# Changing a minibinder against ClpL

The target is the ATP-dependent Clp protease ATP-binding subunit ClpL from Streptococcus.

Target sequence: MTEDADKPELMDRLKPFFRPEFLNRFNAVIEFSHLTKEDLSKIVDLMLAEVNQTLAKKDIDLVVSQAAKDYITEEGYDEVMGVRPLRRVVEQEIRDKVTDFHLDHLDAKHLEADMEDGGLVIREKA

Starting binder: PSRRLVRRYFRELMEDLRADEGHYSFLGQLPNGTVKYIQFTADSERMAREIVMGLAYFFAAEAER

Predicted structure:
Amino acid sequence: MTEDADKPELMDRLKPFFRPEFLNRFNAVIEFSHLTKEDLSKIVDLMLAEVNQTLAKKDIDLVVSQAAKDYITEEGYDEVMGVRPLRRVVEQEIRDKVTDFHLDHLDAKHLEADMEDGGLVIREKA
Amino acid sequence: PSRRLVRRYFRELMEDLRADEGHYSFLGQLPNGTVKYIQFTADSERMAREIVMGLAYFFAAEAER
């Protein structure tokens, strides 16, 4: 139970520690008091949005199916290890596989991550 | 906040910080036990380290509150 239900927003608590010009640099500053599977799903959505920000600079968009999101969440869920498996899963299953696919398909711009035969695959979306 | 605690938070943040062409993100459990997701932009590695140092001071200060 958080003692600080009336606690100032995290961003407001951050402000005294930064020069004003640095505050505009923060795109997300989020705390999770209890790590649930629902919270991991929200983190997955945030991480995939981050991936898409990077890909958009290369004129690429990635759509991740719900089945693939569920797989990432399940692989990243570990009450003992915390959230570190989740970062590794996103790097290995999404960022690395998209990079490999793009190197082999330089013209592909609309990509999909989906589940096939028990594994996450990247393919060109029609 | 103590310098020792600030250095510990700085090390933890830097170890798990992901960098991608001026975009930086951290996802992890800090020494105070909370899980945090932090995303920021910086024009240089020096600016990024300044931001991480500020975060280290902030988290250390909250841990000592």

All structures here are computed, so every effect on binding is a prediction rather than a measurement.

## Round 1: D43P

With D43P, predicted binding is essentially unchanged, and the starting design stays. The binder's loop residue Asp43 forms a salt bridge with the target's Arg25, whereas proline simply rests against that arginine. The charge pair seems dispensable, though small contact shifts elsewhere may offset its loss.

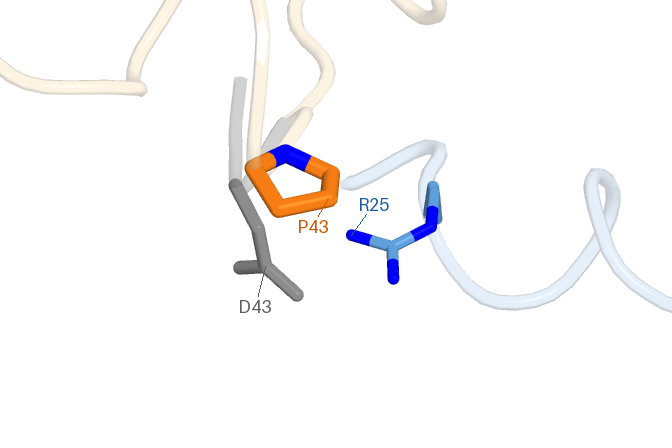
D43P beside the target's Arg25, with the old side chain gray, the new one orange and target residues blue. Only one of the repeated predictions is pictured each time, with dashes for its possible hydrogen bonds; only those that persist from model to model count as bonds in the text.

## Round 2: D16E + T41E

D16E + T41E improves predicted binding, giving a new best design so far. In the binder's first helix, Glu16 keeps the salt bridge that aspartate made with the target's Arg84. On the third strand, Glu41 retains the backbone hydrogen bond to the target's Arg25 and adds a hydrogen bond to its Asn27. That addition is a plausible cause, but this round cannot separate the two changes.

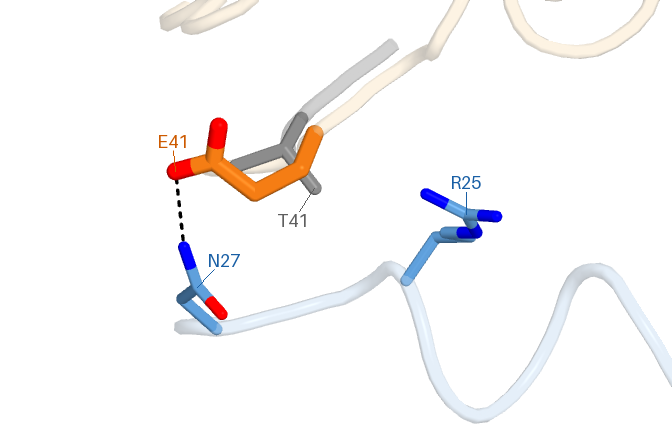
T41E with the target's Arg25 and Asn27.

## Round 3: R65L

R65L scores about level with the best design so far and is set aside. The binder's terminal Arg65 sits near the target's Arg13, and leucine removes that like-charge pairing without making a steady contact. Any repulsion at this probably mobile chain end appears to cost little.

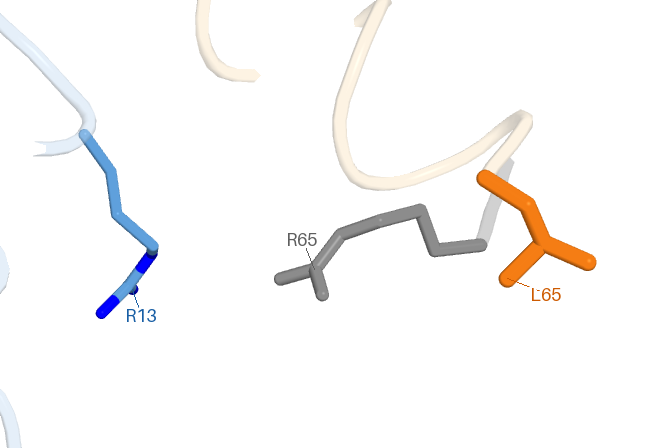
R65L near the target's Arg13.

## Round 4: Y57L

Predicted binding holds steady with Y57L, which is not kept. From the binder's second helix, both tyrosine and leucine lie against the target's Phe17, so this contact apparently needs no aromatic ring.

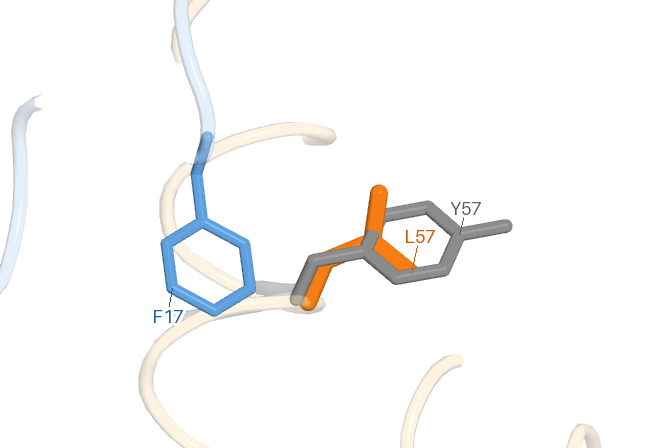
Y57L beside the target's Phe17.

## Round 5: K36Y

K36Y scores above the best design so far and takes its place. On the binder's third strand, Lys36 forms a salt bridge with the target's Glu31 but also lies near its positively charged Arg13. Tyrosine hydrogen-bonds to Glu31 and lays its ring against it. A neutral polar ring may suit these mixed charges, holding the acid without repelling the arginine.

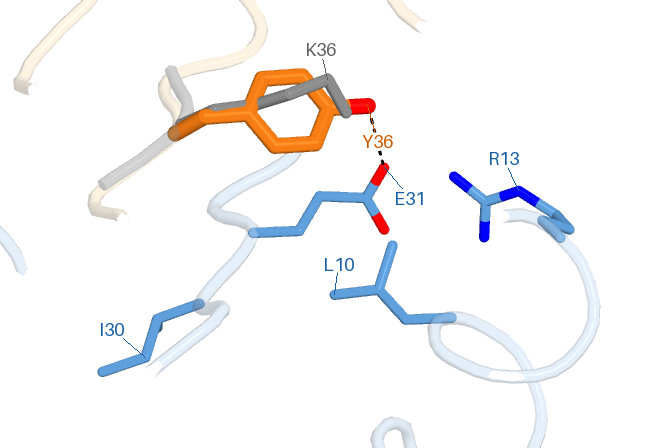
K36Y with the target's Leu10, Arg13, Ile30 and Glu31.

## Round 6: E16D

Reverting with E16D leaves predicted binding unchanged, so the binder keeps Glu16. The shorter aspartate now loses the salt bridge to the target's Arg84 at no evident cost. This points to T41E as the likelier source of the gain in round 2.

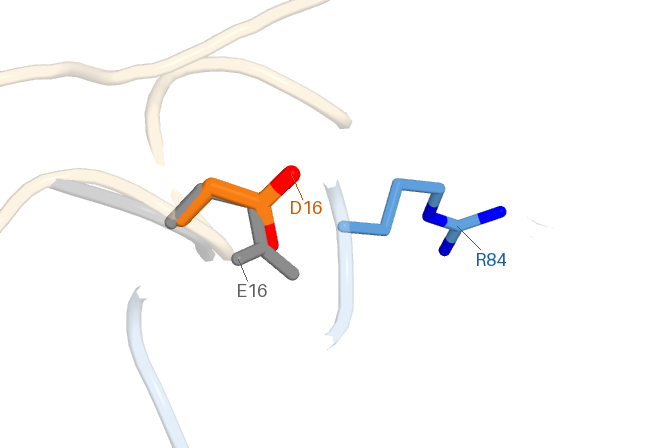
E16D near the target's Arg84.

## Round 7: R65K

R65K makes no real difference to predicted binding and is dropped. Lysine, like arginine, leaves a positive charge near the target's Arg13. Keeping or removing that charge at the binder's end seems equally acceptable.

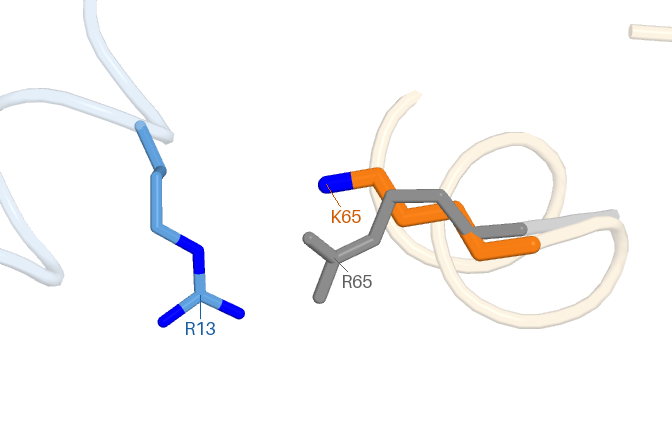
R65K near the target's Arg13.

## Round 8: E50I

E50I scores on a par with the best design so far, which stands. In the second helix, the binder's Glu50 touches the target's Phe22 and pairs with its Arg19. Isoleucine keeps only the Phe22 contact, so either the salt bridge adds little or a greasier side chain compensates.

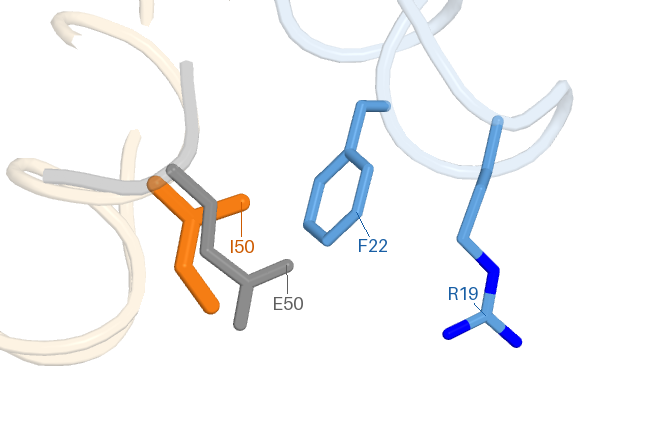
The binder's E50I with the target's Arg19 and Phe22.

## Round 9: Q39R

Predicted binding is improved by Q39R, and the change is carried forward. Like glutamine, the binder's Arg39 makes backbone hydrogen bonds from the third strand to the target's Asn27 and Ala28. Its longer side chain also reaches a target helix, lying against Glu50 and hydrogen-bonding to Gln53, which probably explains the gain. Meanwhile the binder's Tyr37 regains contact with the target's Ala28, and the salt bridge from binder Glu16 disappears.

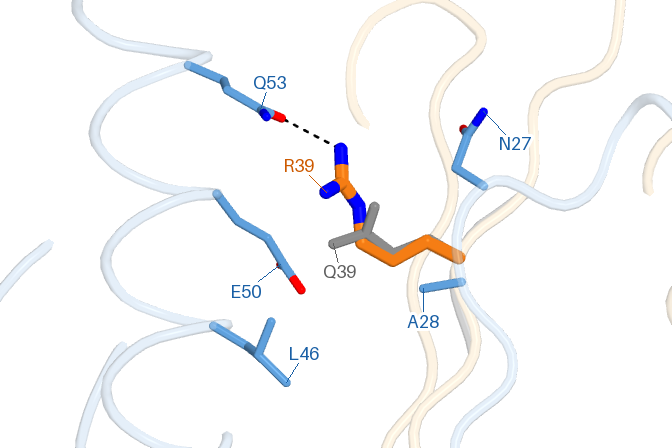
Q39R with the target's Asn27, Ala28, Leu46, Glu50 and Gln53.

## Round 10: L27D + L55Q

L27D + L55Q sharply reduces predicted binding and is rejected. Leu27, on the binder's second strand, normally nestles among the target's Ile43, Met47, Val83 and Leu86, while Leu55, in the second helix, covers the target's Phe18 and Phe26. The variant cannot be placed reliably, so its contacts are unknown. Polar groups are costly to bury in such oily patches, but either change, or both, could be responsible.

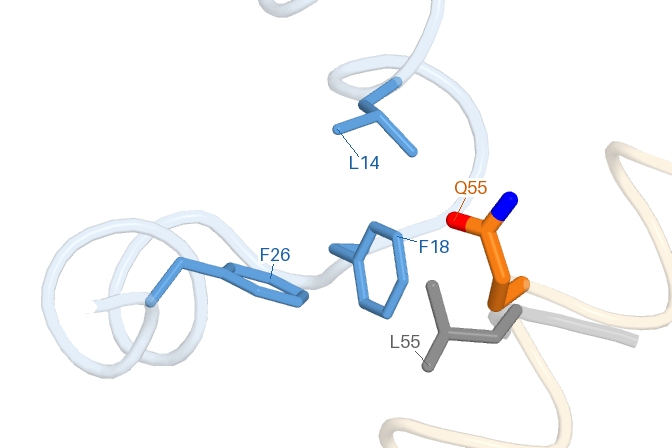
L55Q, laid onto the earlier design's pose, with the target's Leu14, Phe18 and Phe26.

## Round 11: P1M + Y57R

With P1M + Y57R, predicted binding stays much the same, and neither change is retained. The binder's Pro1 has no steady target contact, and methionine only grazes the target's Phe17. Binder Arg57 lies against that same ring, as tyrosine did.

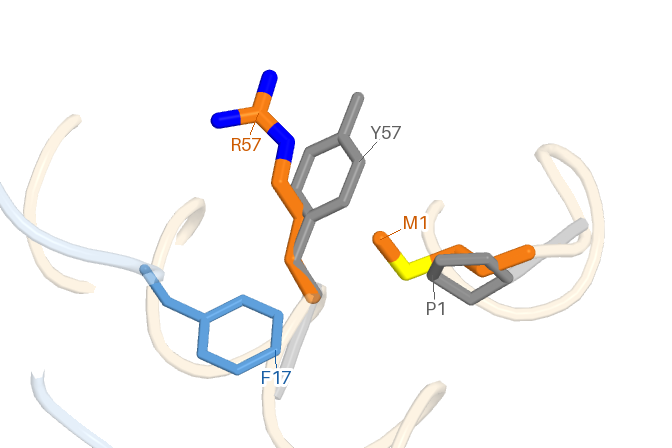
P1M + Y57R with the target's Phe17.

## Round 12: Y57R

Y57R alone also scores level with the best design so far and is not adopted. The contact with the target's Phe17 persists. Tyrosine, leucine and arginine all serve here, suggesting that this binder position mainly needs some surface to offer the ring.

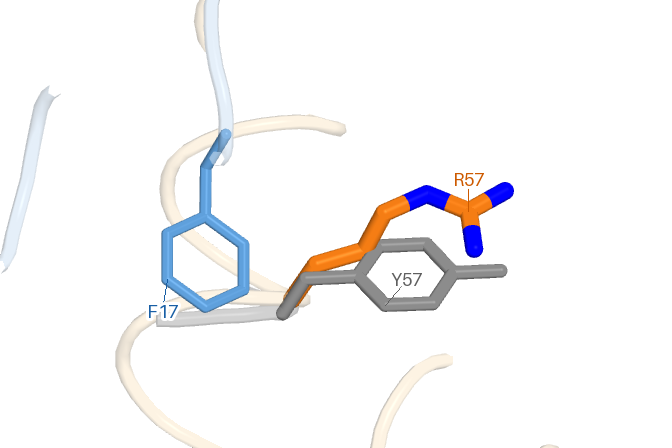
Y57R beside the target's Phe17.

## Round 13: M47E

Predicted binding is unchanged by M47E, so methionine stays. In the binder's second helix, Met47 lies against the target's Phe22 and Arg25. Glutamate trades that packing for a salt bridge to Arg25, apparently an even exchange.

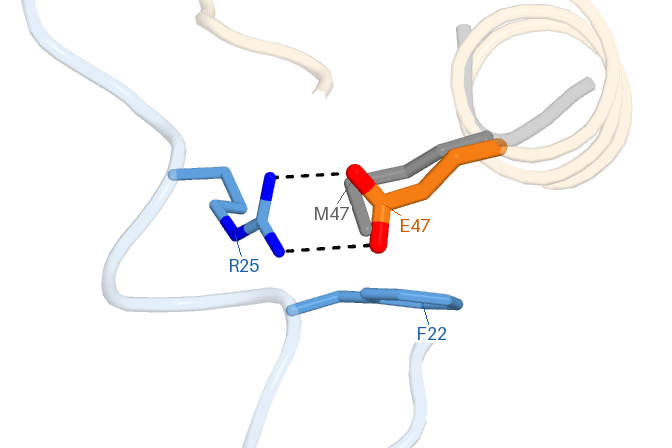
The binder's M47E with the target's Phe22 and Arg25.

## Round 14: L5E + R7E

L5E + R7E has no appreciable effect on predicted binding and is left behind. Both positions belong to the binder's first helix and make no steady target contact before or after, which likely explains why the added negative charge is tolerated.

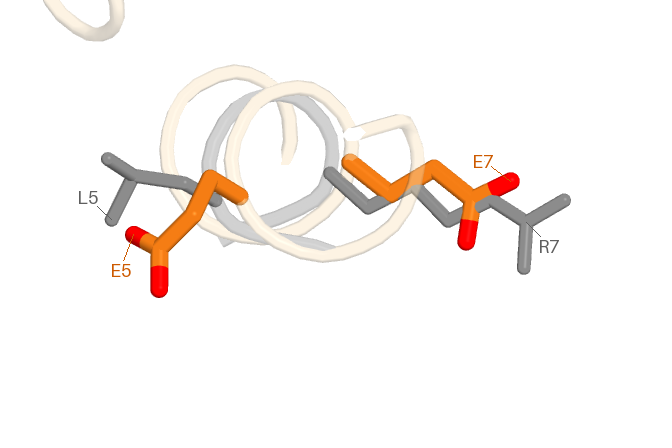
L5E + R7E, with no target residue close enough to draw.

## Round 15: D43E + M47E

D43E + M47E scores about the same as the best design so far, which remains in place. The binder's Glu43 now only brushes the target's Arg25, while Glu47 takes over the salt bridge and also touches the target's Phe22. The charge pairing moves from loop to helix without evident benefit.

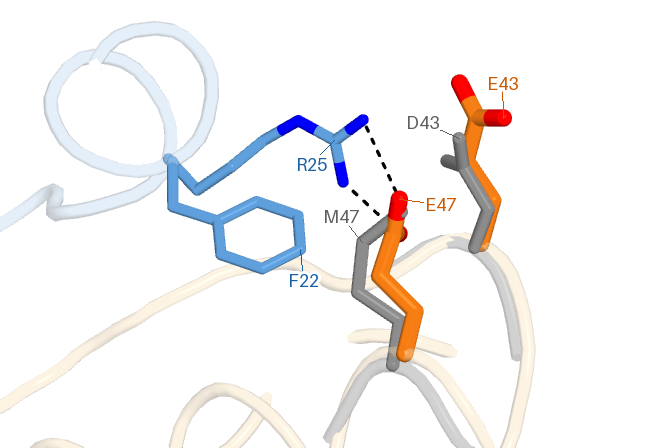
D43E + M47E with the target's Phe22 and Arg25.

## Round 16: R18K + E41D

R18K + E41D leaves predicted binding where it was, and the pair is not kept. On the binder's first strand, Lys18 loses arginine's salt bridge to the target's Glu91 but lies against its Arg87, Glu91 and Arg95, with the like charge of Arg95 still close. Binder Asp41 preserves the hydrogen bonds to the target's Arg25 backbone and Asn27, so the shorter acid appears adequate.

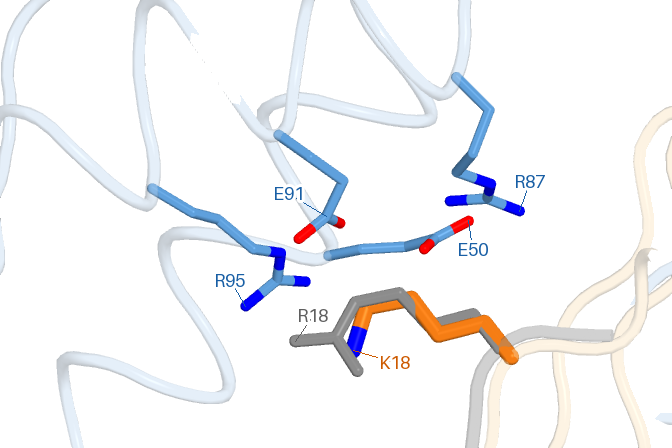
R18K with the target's Glu50, Arg87, Glu91 and Arg95.

## Round 17: F58Y

F58Y reduces predicted binding and is discarded. From the binder's second helix, Phe58 fits among the target's Leu10, Arg13, Leu14 and Phe17. Tyrosine keeps those neighbors and hydrogen-bonds to Arg13, but binder Glu62 loses its salt bridge to that arginine, and binder Tyr36 its hydrogen bond to the target's Glu31. The hydroxyl seems to disturb more than it adds.

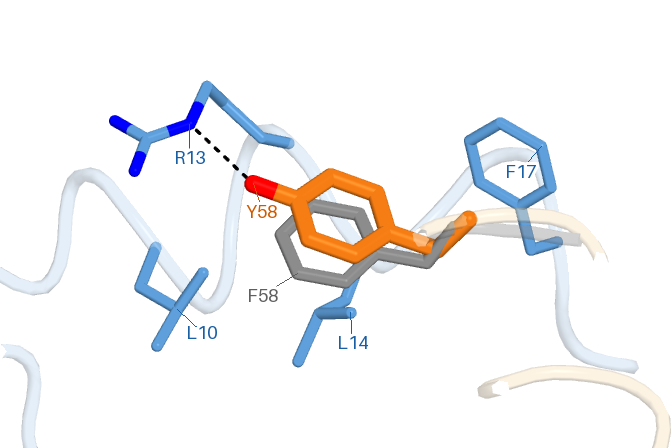
F58Y with the target's Leu10, Arg13, Leu14 and Phe17.

## Round 18: S25V + F40M

S25V + F40M scores below the best design so far and is not taken up. On the binder's second strand, Ser25 hydrogen-bonds to the target's Glu50 and Arg87, whereas valine can only rest against Glu50. On the third strand, methionine keeps phenylalanine's contact with the target's Phe26, but neighboring binder Glu41 loses its hydrogen bond to the target's Asn27. Lost hydrogen bonds or a poorer fit against Phe26 could explain the drop, and neither change is tested alone.

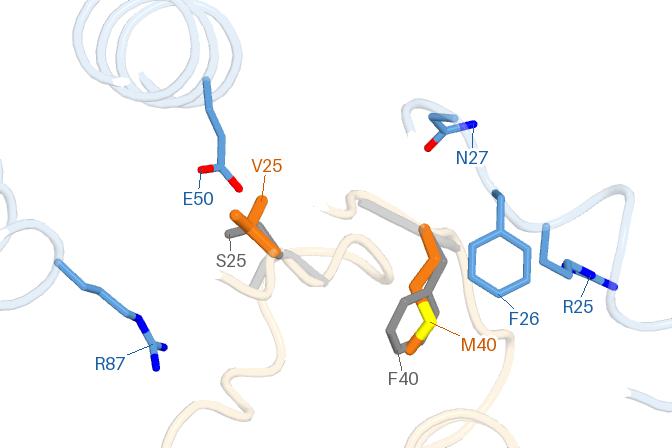
S25V + F40M with the target's Arg25, Phe26, Asn27, Glu50 and Arg87.

## What this target wants from a binder

The best design overall comes from round 9 and carries D16E + K36Y + Q39R + T41E. Its predicted binding is far better than the starting design's, and its interface is modeled with confidence.

Final binder: PSRRLVRRYFRELMEELRADEGHYSFLGQLPNGTVYYIRFEADSERMAREIVMGLAYFFAAEAER

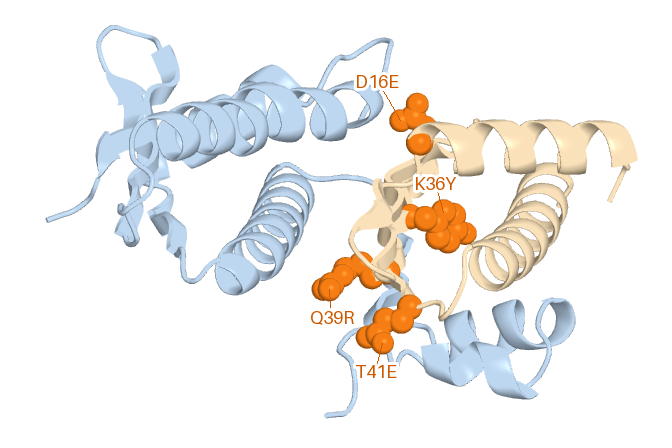
The final complex, with the target pale blue, the binder pale orange and side chains that differ from the start as orange spheres.

The predictions favor a binder strand, here residues 35 to 41, that pairs backbone to backbone with the target from Arg25 to Phe32. Every improvement involves a side chain along this strand. Binder position 36 favors tyrosine over lysine beside the target's Glu31, position 39 a long arginine reaching the target's Glu50 and Gln53, and position 41 probably an acid that hydrogen-bonds to the target's Asn27.

On either side, the models favor hydrophobic anchors: binder Leu27 in the target's Ile43, Met47, Val83 and Leu86 patch, Phe40 and Leu55 against the target's Phe26, and Phe58 among its Leu10, Leu14 and Phe17. Binder Ser25 supplies a small polar partner for the target's Glu50 and Arg87.

The predictions argue against a hydroxyl on binder residue 58, making 27 and 55 polar together, or combining valine at 25 with methionine at 40. Binder positions 43, 47, 50, 57 and 65 tolerate varied chemistry, and rearranging salt bridges at the rim brings no predicted gain.